Designing a small binder for an SH3 domain-containing protein

The site on this Roseobacteraceae protein posed a mixed chemical problem: how could a helical binder cover a surface that was both acidic and partly nonpolar? The target presented carboxylates at D53, D54 and E88, an aromatic ring at W65, and a stretch from T82 to Q87 that ran from strand to loop and back to strand.

Target sequence: MVDVKFGFLSGQRKTAHRLARFCSKRDFLSWAKNGEHPMGHHRVIADWDATYDDPILLNKGEELWLTGKSADWDGYVWVWATNQAGQEGWIPDNLAKDVDGKTFAKTEFSALELTCRQGEALHGTAEIHGWILCKNSVGSVGWVPAKNLARFANA

Starting binder, 88 residues: QMKFTKKQVKEIKKELKKIAKSKDVEKLKEFMEKYGFSSSLMRALKKLMKLAKKAKETGTDEAKGKFAKAFATLNRRLNRVLDLRIKQ

Predicted structure:
């Protein structure tokens, strides 16, 4: 495994563009309501740099390919996947389902990460496998490791 | 989608490597048409060709950098997709 950071890389023009259009204020809240953990306000307690510039994007039902690489992130399993467009990245292991010898995405998923700096306030809306989907003050959306964040006490 | 032997993919990747070394977008277009790739990848090629035109027209480090980055990204995607086309 060549990636020493657990999680996703960011810097991808396409992924950020699609996520921004997909995640209008209402769409973003709708997606977050379907998540398992509504998260509220967070403060960044350690910097995070998105390290991948072309993270995988998956539509619901899209075929994907697993290389067999896996990683443990705070007890959660991530698997390395490639989509039909040749994007790759870590996805939650439970996102993939096998049907007749092929592998498909159970739900849509974006691997876009959010670069952020200590002290920054972020709005969390979902949590998957130890990562929180966050929106910053300028409207950028992406995943941040939960351990890099502290929840506001009354958030 | 057409499958290839492992040896065939190796030779196709050698062809791609020569194109990537020169960053020749017209040869890349011919390569992608020859072997057939997804509409998503063909759209990425169209965007790359626009960036190549912009870099040539403006000559700025910013435009050249955007072109080089987009070329590298498309090249990585093509290599990954070719690996998926190996017969099992």
């Amino acid at each position: 495994m060549v990636d020493v950071k657990f999680g996703f890389l960011s810097g991808q023009r396409k992924t950020a563009h699609r996520l921004a259009r997909f995640c209008s204020k209402r769409d973003f809240l709708s997606w977050a309501k379907n998540g398992e953990h509504p998260m509220g306000h967070h403060r960044v307690i350690a910097d995070w740099d998105a390290t991948y510039d072309d993270p995988i994007l998956l539509n619901k039902g899209e075929e994907l390919w697993l290389t067999g690489k896996s990683a443990d992130w705070d007890g959660y399993v991530w698997v390395w996947a490639t989509n039909q467009a040749g994007q790759e990245g870590w996805i939650p292991d439970n996102l993939a389902k096998d049907v007749d010898g092929k592998t498909f995405a159970k739900t849509e998923f974006s691997a876009l990460e959010l670069t952020c700096r200590q002290g920054e306030a972020l709005h969390g809306t979902a949590e998957i496998h130890g990562w929180i989907l966050c929106k910053n003050s300028v409207g950028s959306v992406g995943w941040v490791p939960a351990k890099n964040l502290a929840r506001f006490a009354n958030a | 989608q057409m499958k290839f032997t492992k040896k065939q993919v190796k030779e196709i990747k050698k062809e791609l490597k020569k194109i990537a070394k020169s960053k020749d977008v017209e040869k890349l277009k011919e390569f992608m048409e020859k072997y057939g790739f997804s509409s998503s990848l063909m759209r990425a090629l169209k965007k790359l060709m626009k960036l190549a035109k912009k870099a040539k027209e403006t000559g700025t480090d910013e435009a050249k950098g955007k072109f080089a980055k987009a070329f590298a990204t498309l090249n990585r995607r093509l290599n990954r997709v070719l690996d998926l086309r190996i017969k099992q």

The binder met this site mainly through helix 4, with help from helix 3. Each mutant carried one substitution and was compared with the parent, the best design up to that point. All structures and binding effects were model predictions, and experiments might show otherwise.

1. The first substitution was K69→I in helix 4, where the lysine had rested against target D53. Against the parent, this mutant lost heavily on predicted affinity. It could not be placed on the target with confidence, perhaps because a hydrocarbon had replaced a positive charge beside an acid.

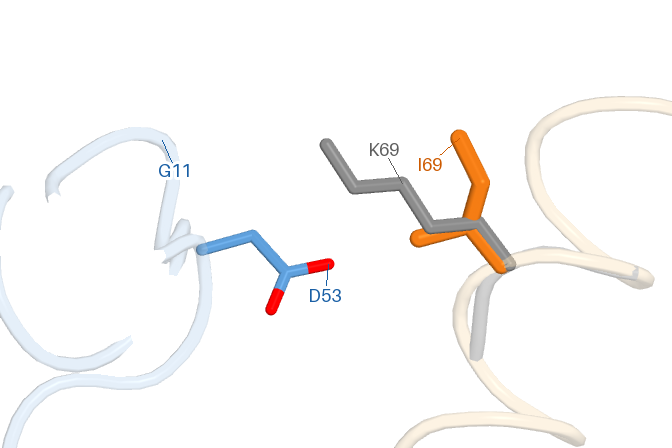
K69→I overlaid on the parent's pose near target G11 and D53, with the old side chain gray, the new one orange and target residues blue. These views use one predicted model apiece and draw its polar contacts as dashes; the discussion ignores those that don't recur across predictions.

2. L84→W enlarged a helix 4 leucine that had leaned on target W65. It yielded a far looser binder in the model. No reliable complex emerged, suggesting that an indole was too bulky here, despite the aromatic neighbor.

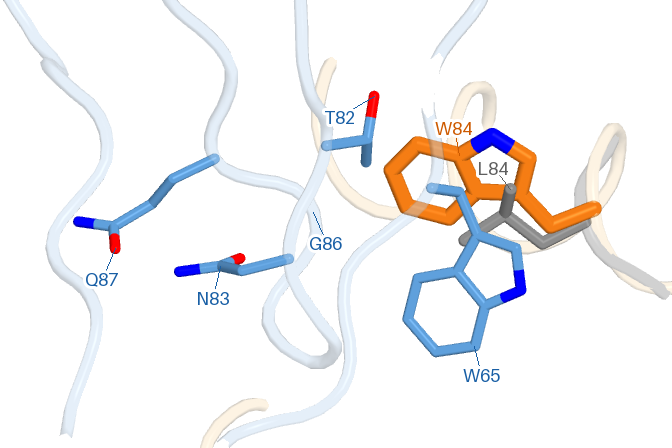
L84→W overlaid on the parent's pose near target W65, T82 and N83.

3. A44→S added a hydroxyl in helix 3, where the alanine had made no lasting contact with the target. Predicted binding was about flat. The serine made none either, which probably explained the indifference, and the parent stayed.

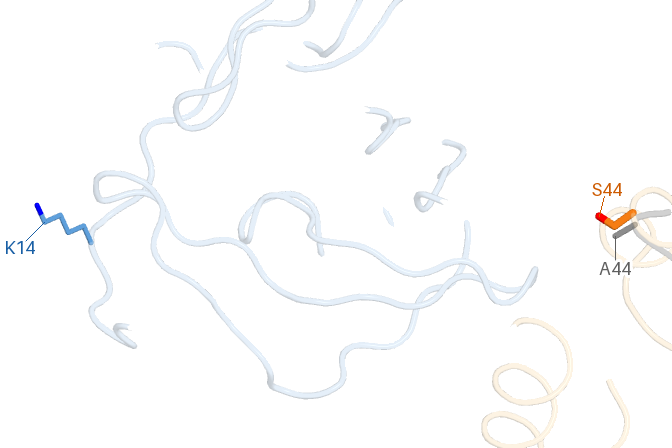
A44→S with target K14.

4. S40→T altered a helix 3 serine that had only grazed target A85. With threonine installed, the binder was predicted to be superior. T40 settled against A85, its extra methyl group plausibly closing a small gap. This mutant became the parent.

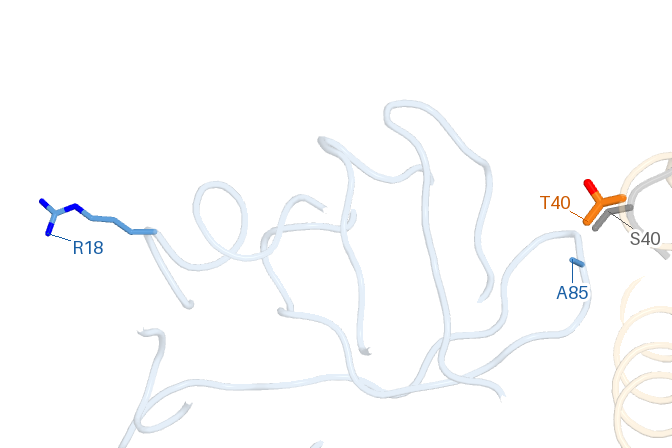
S40→T with target R18 and A85.

5. L84→Y put a phenol where leucine had met target W65. The mutant lost to the parent on predicted affinity. Tyrosine touched target W65 and T82, but binder R76 gave up its salt bridge to target D53. Fitting the ring may have shifted the helix.

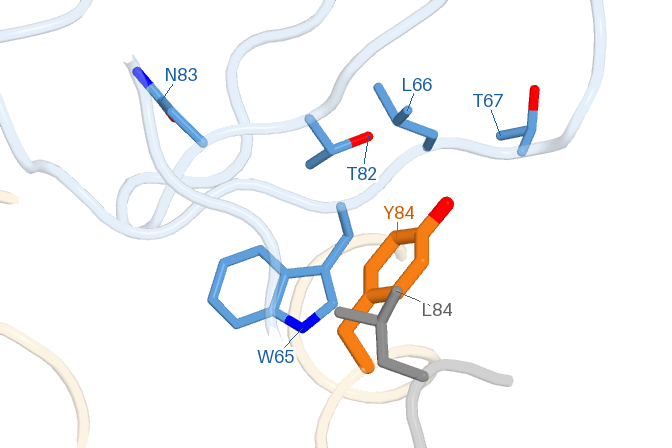
L84→Y with target W65, T82 and neighbors.

6. L84→N made that same neighbor of target W65 polar. The result was a much looser binder, as modelled. Its position on the target was uncertain; an amide was presumably a poor substitute for hydrocarbon against the indole.

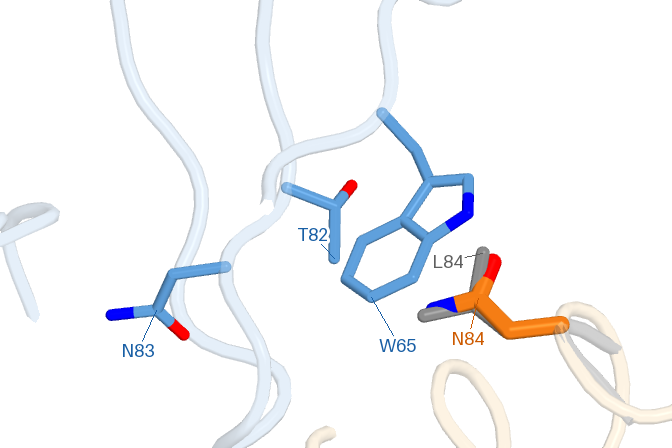
L84→N overlaid on the parent's pose near target W65, T82 and N83.

7. R77→K changed a helix 4 arginine that had formed a salt bridge with target D54 while lying across target A85, G86 and Q87. Predicted binding fell sharply. No dependable arrangement was found, although the charge remained. Arginine's reach and flat guanidinium group may have been needed to serve both patches.

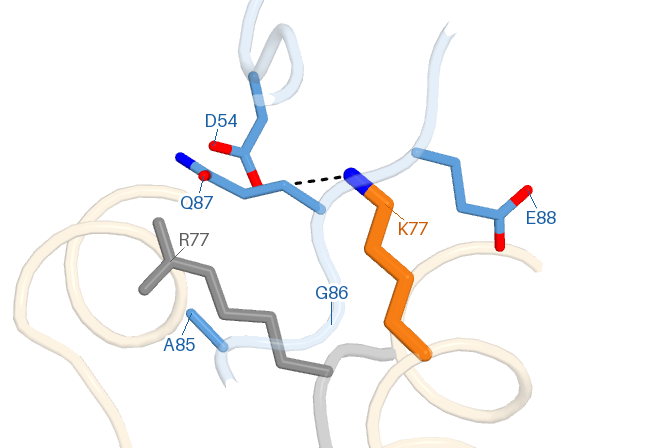
R77→K with target D54 and A85 through E88.

8. T73→D replaced a helix 4 threonine that had sat against target D54. With aspartate installed, the binder was predicted to be far inferior. The model settled on no clear complex, consistent with repulsion between neighboring carboxylates.

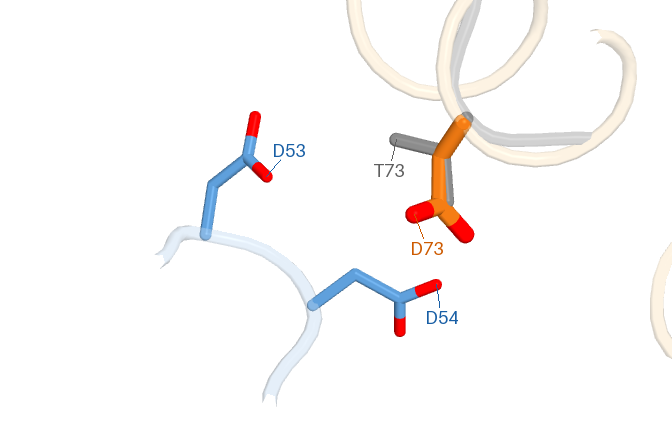
T73→D overlaid on the parent's pose near target D53 and D54.

9. R77→E reversed the charge of the arginine spanning target D54 and A85 through Q87. Against the parent, it lost badly on predicted affinity. Again there was no trustworthy placement. Glutamate lacked the guanidinium group and probably repelled D54 as well.

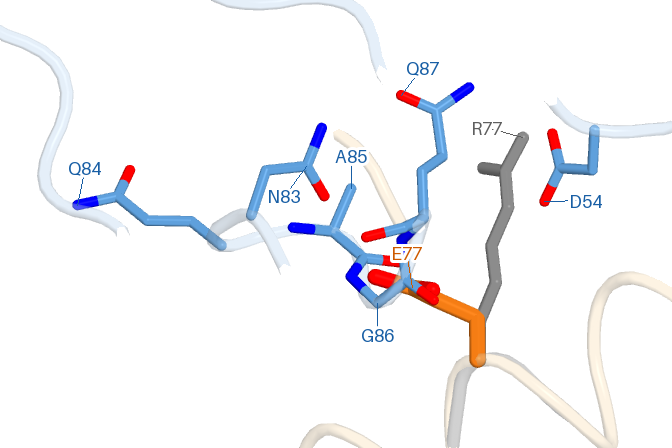
R77→E overlaid on the parent's pose near target D54 and N83 through Q87.

10. L41→A shortened a helix 3 leucine that had covered target A85. This gave a looser binder in the model. Alanine no longer reached the target steadily, and binder R77 also lost touch with A85. The leucine had apparently helped organize the packing around that loop.

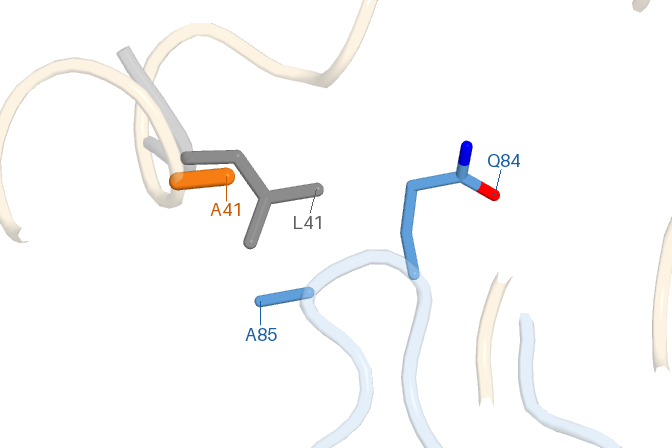
L41→A with target Q84 and A85.

11. L84→V offered a smaller, beta-branched side chain in place of the leucine on target W65. Predicted binding was essentially level. Valine touched target W65 and T82, while binder R80 lost its salt bridge to target E88. Gain and loss may have cancelled, and the parent was retained.

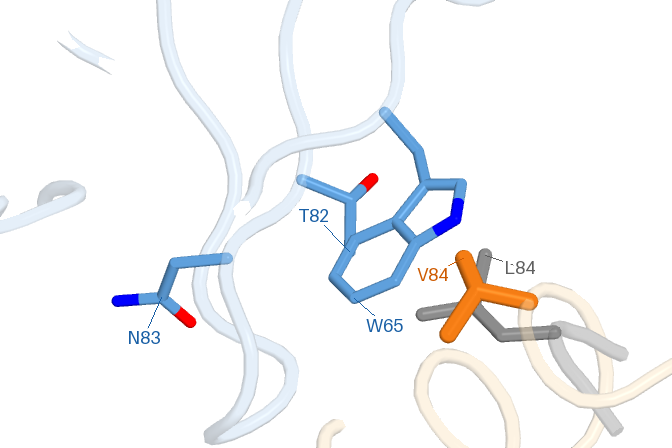
L84→V with target W65, T82 and N83.

12. L84→R brought a long, charged side chain to the leucine's place beside target W65. With it installed, the binder was predicted to be much inferior. It found no convincing seat on the target. Although the site was acidic, this corner seemed to prefer compact hydrocarbon.

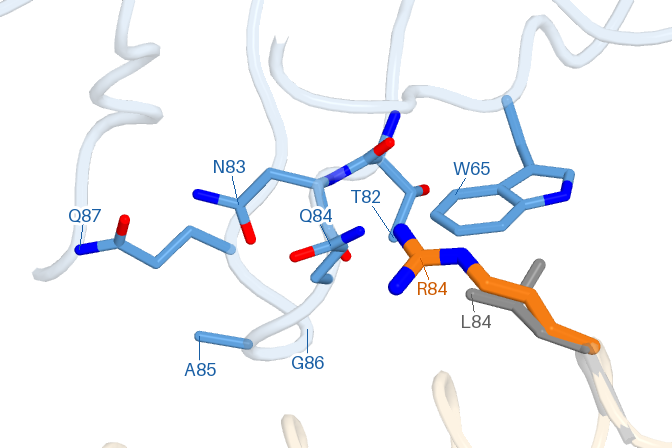
L84→R overlaid on the parent's pose near target W65 and T82 through Q87.

13. R80→P removed a helix 4 arginine that had lain against target G86 and E88, pairing with the latter's charge. The mutant lost to the parent by a wide margin in predicted affinity. No firm binding mode appeared. Proline both removed the long side chain and probably distorted the helix, and these effects could not be separated.

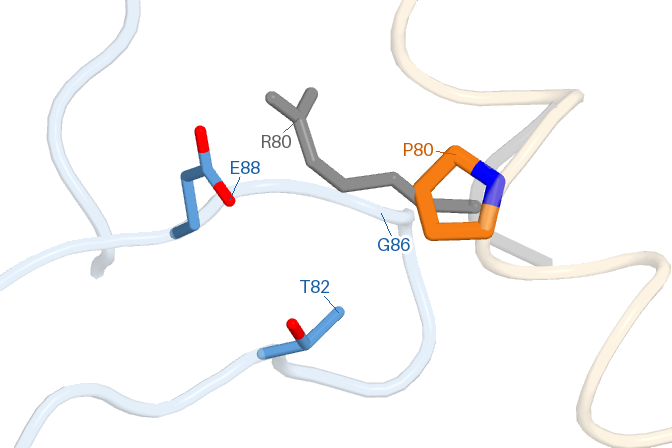
R80→P overlaid on the parent's pose near target T82, G86 and E88.

14. L84→I exchanged the leucine on target W65 for its isomer. It yielded a tighter binder in the model. Isoleucine touched both W65 and T82 of the target, although binder T40 slipped off target A85. It likely combined valine's branching with enough bulk to fill the space. This mutant, which kept T40, became the parent.

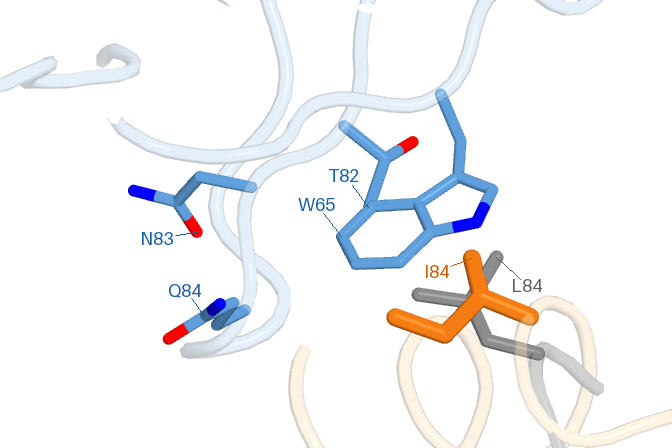
L84→I with target W65 and T82 through Q84.

15. I84→W tried tryptophan in the new parent, where isoleucine had met target W65 and T82. Predicted binding dropped steeply. The ring spread over target E63, L64, W65, N83 and Q84 but left T82. Binder T40 regained target A85, and binder R80 hydrogen-bonded to the backbone of target G86. Broader contact apparently did not make up for an oversized side chain.

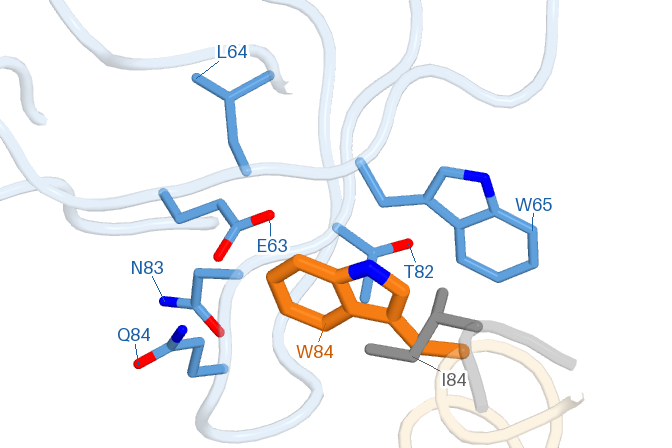
I84→W with target E63 through W65 and T82 through Q84.

16. S38→M changed a helix 3 serine that had no persistent contact with the target. With methionine installed, the binder was predicted to be far superior. Methionine had no such contact either, so the interface did not explain the gain; an effect on the binder's own fold was only a guess. This mutant became the parent.

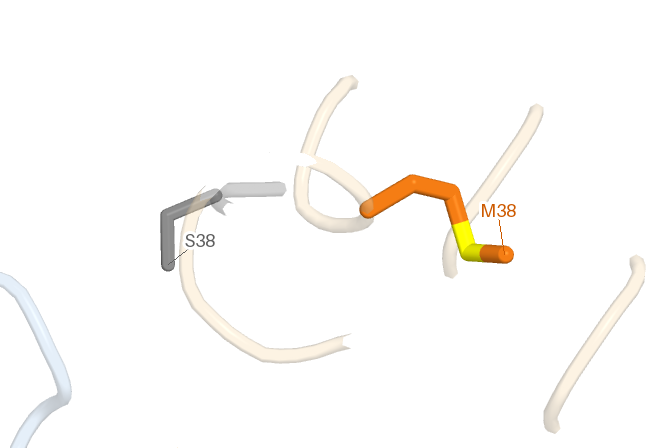
S38→M with the earlier binder overlaid on the mutant's pose and no target residue near enough to draw.

17. R77→S cut back the arginine that had linked target D54 with A85, G86 and Q87. Against the parent, it lost heavily on predicted affinity. The complex was poorly defined, presumably because serine, like lysine and glutamate, could not reproduce that span.

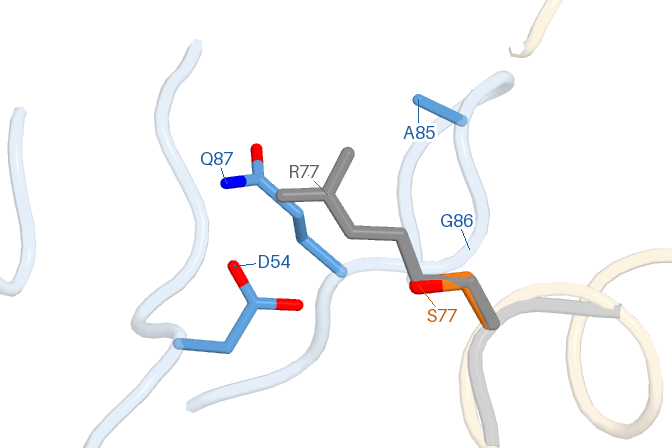
R77→S overlaid on the parent's pose near target D54 and A85 through Q87.

18. I84→L restored the original residue where isoleucine had touched target W65 and T82. The reversion yielded a looser binder, as modelled. Leucine kept only W65, although binder R80 recovered its hydrogen bond to target G86 and its salt bridge to target E88. Isoleucine's fit seemed to matter more than those polar interactions.

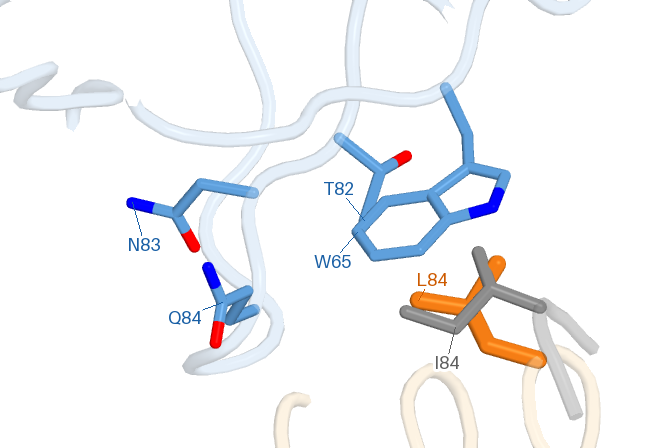
I84→L with target W65 and T82 through Q84.

The best design overall was mutant 16, carrying S38→M, S40→T and L84→I. It had a confidently modelled interface and was predicted to bind far better than the start.

Final binder: QMKFTKKQVKEIKKELKKIAKSKDVEKLKEFMEKYGFMSTLMRALKKLMKLAKKAKETGTDEAKGKFAKAFATLNRRLNRVLDIRIKQ

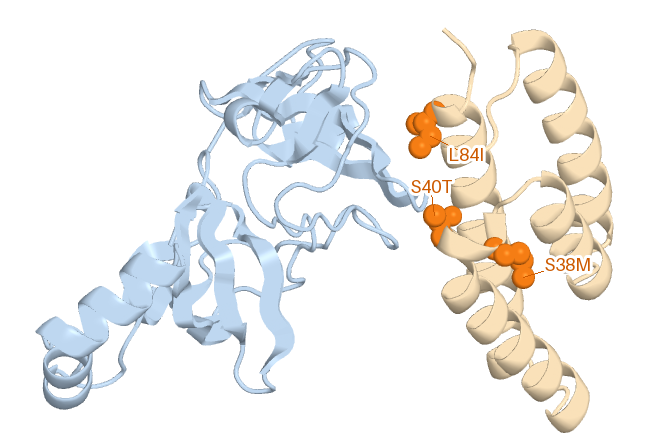
The final complex, with the target pale blue, the binder pale orange and side chains that differ from the start as orange spheres.

What did this target want from a binder? The predictions favored a basic helix face toward its aspartates: K69 and R76 by target D53, an uncharged T73 by target D54, and arginine specifically at 77, reaching from D54 to the target's A85 region. Binder R80 lay along target G86 and E88, though its salt bridge appeared dispensable. Binder L41 and V81 supplied nonpolar cover for target A85, and position 84 did best with a compact, branched hydrocarbon, isoleucine above all, against target W65 and T82. The predictions also favored T40 and M38, though neither held a steady target contact in the final design. They argued against acids facing D54, isoleucine at 69, shortening L41, proline at 80, and aromatic, polar or charged side chains at 84.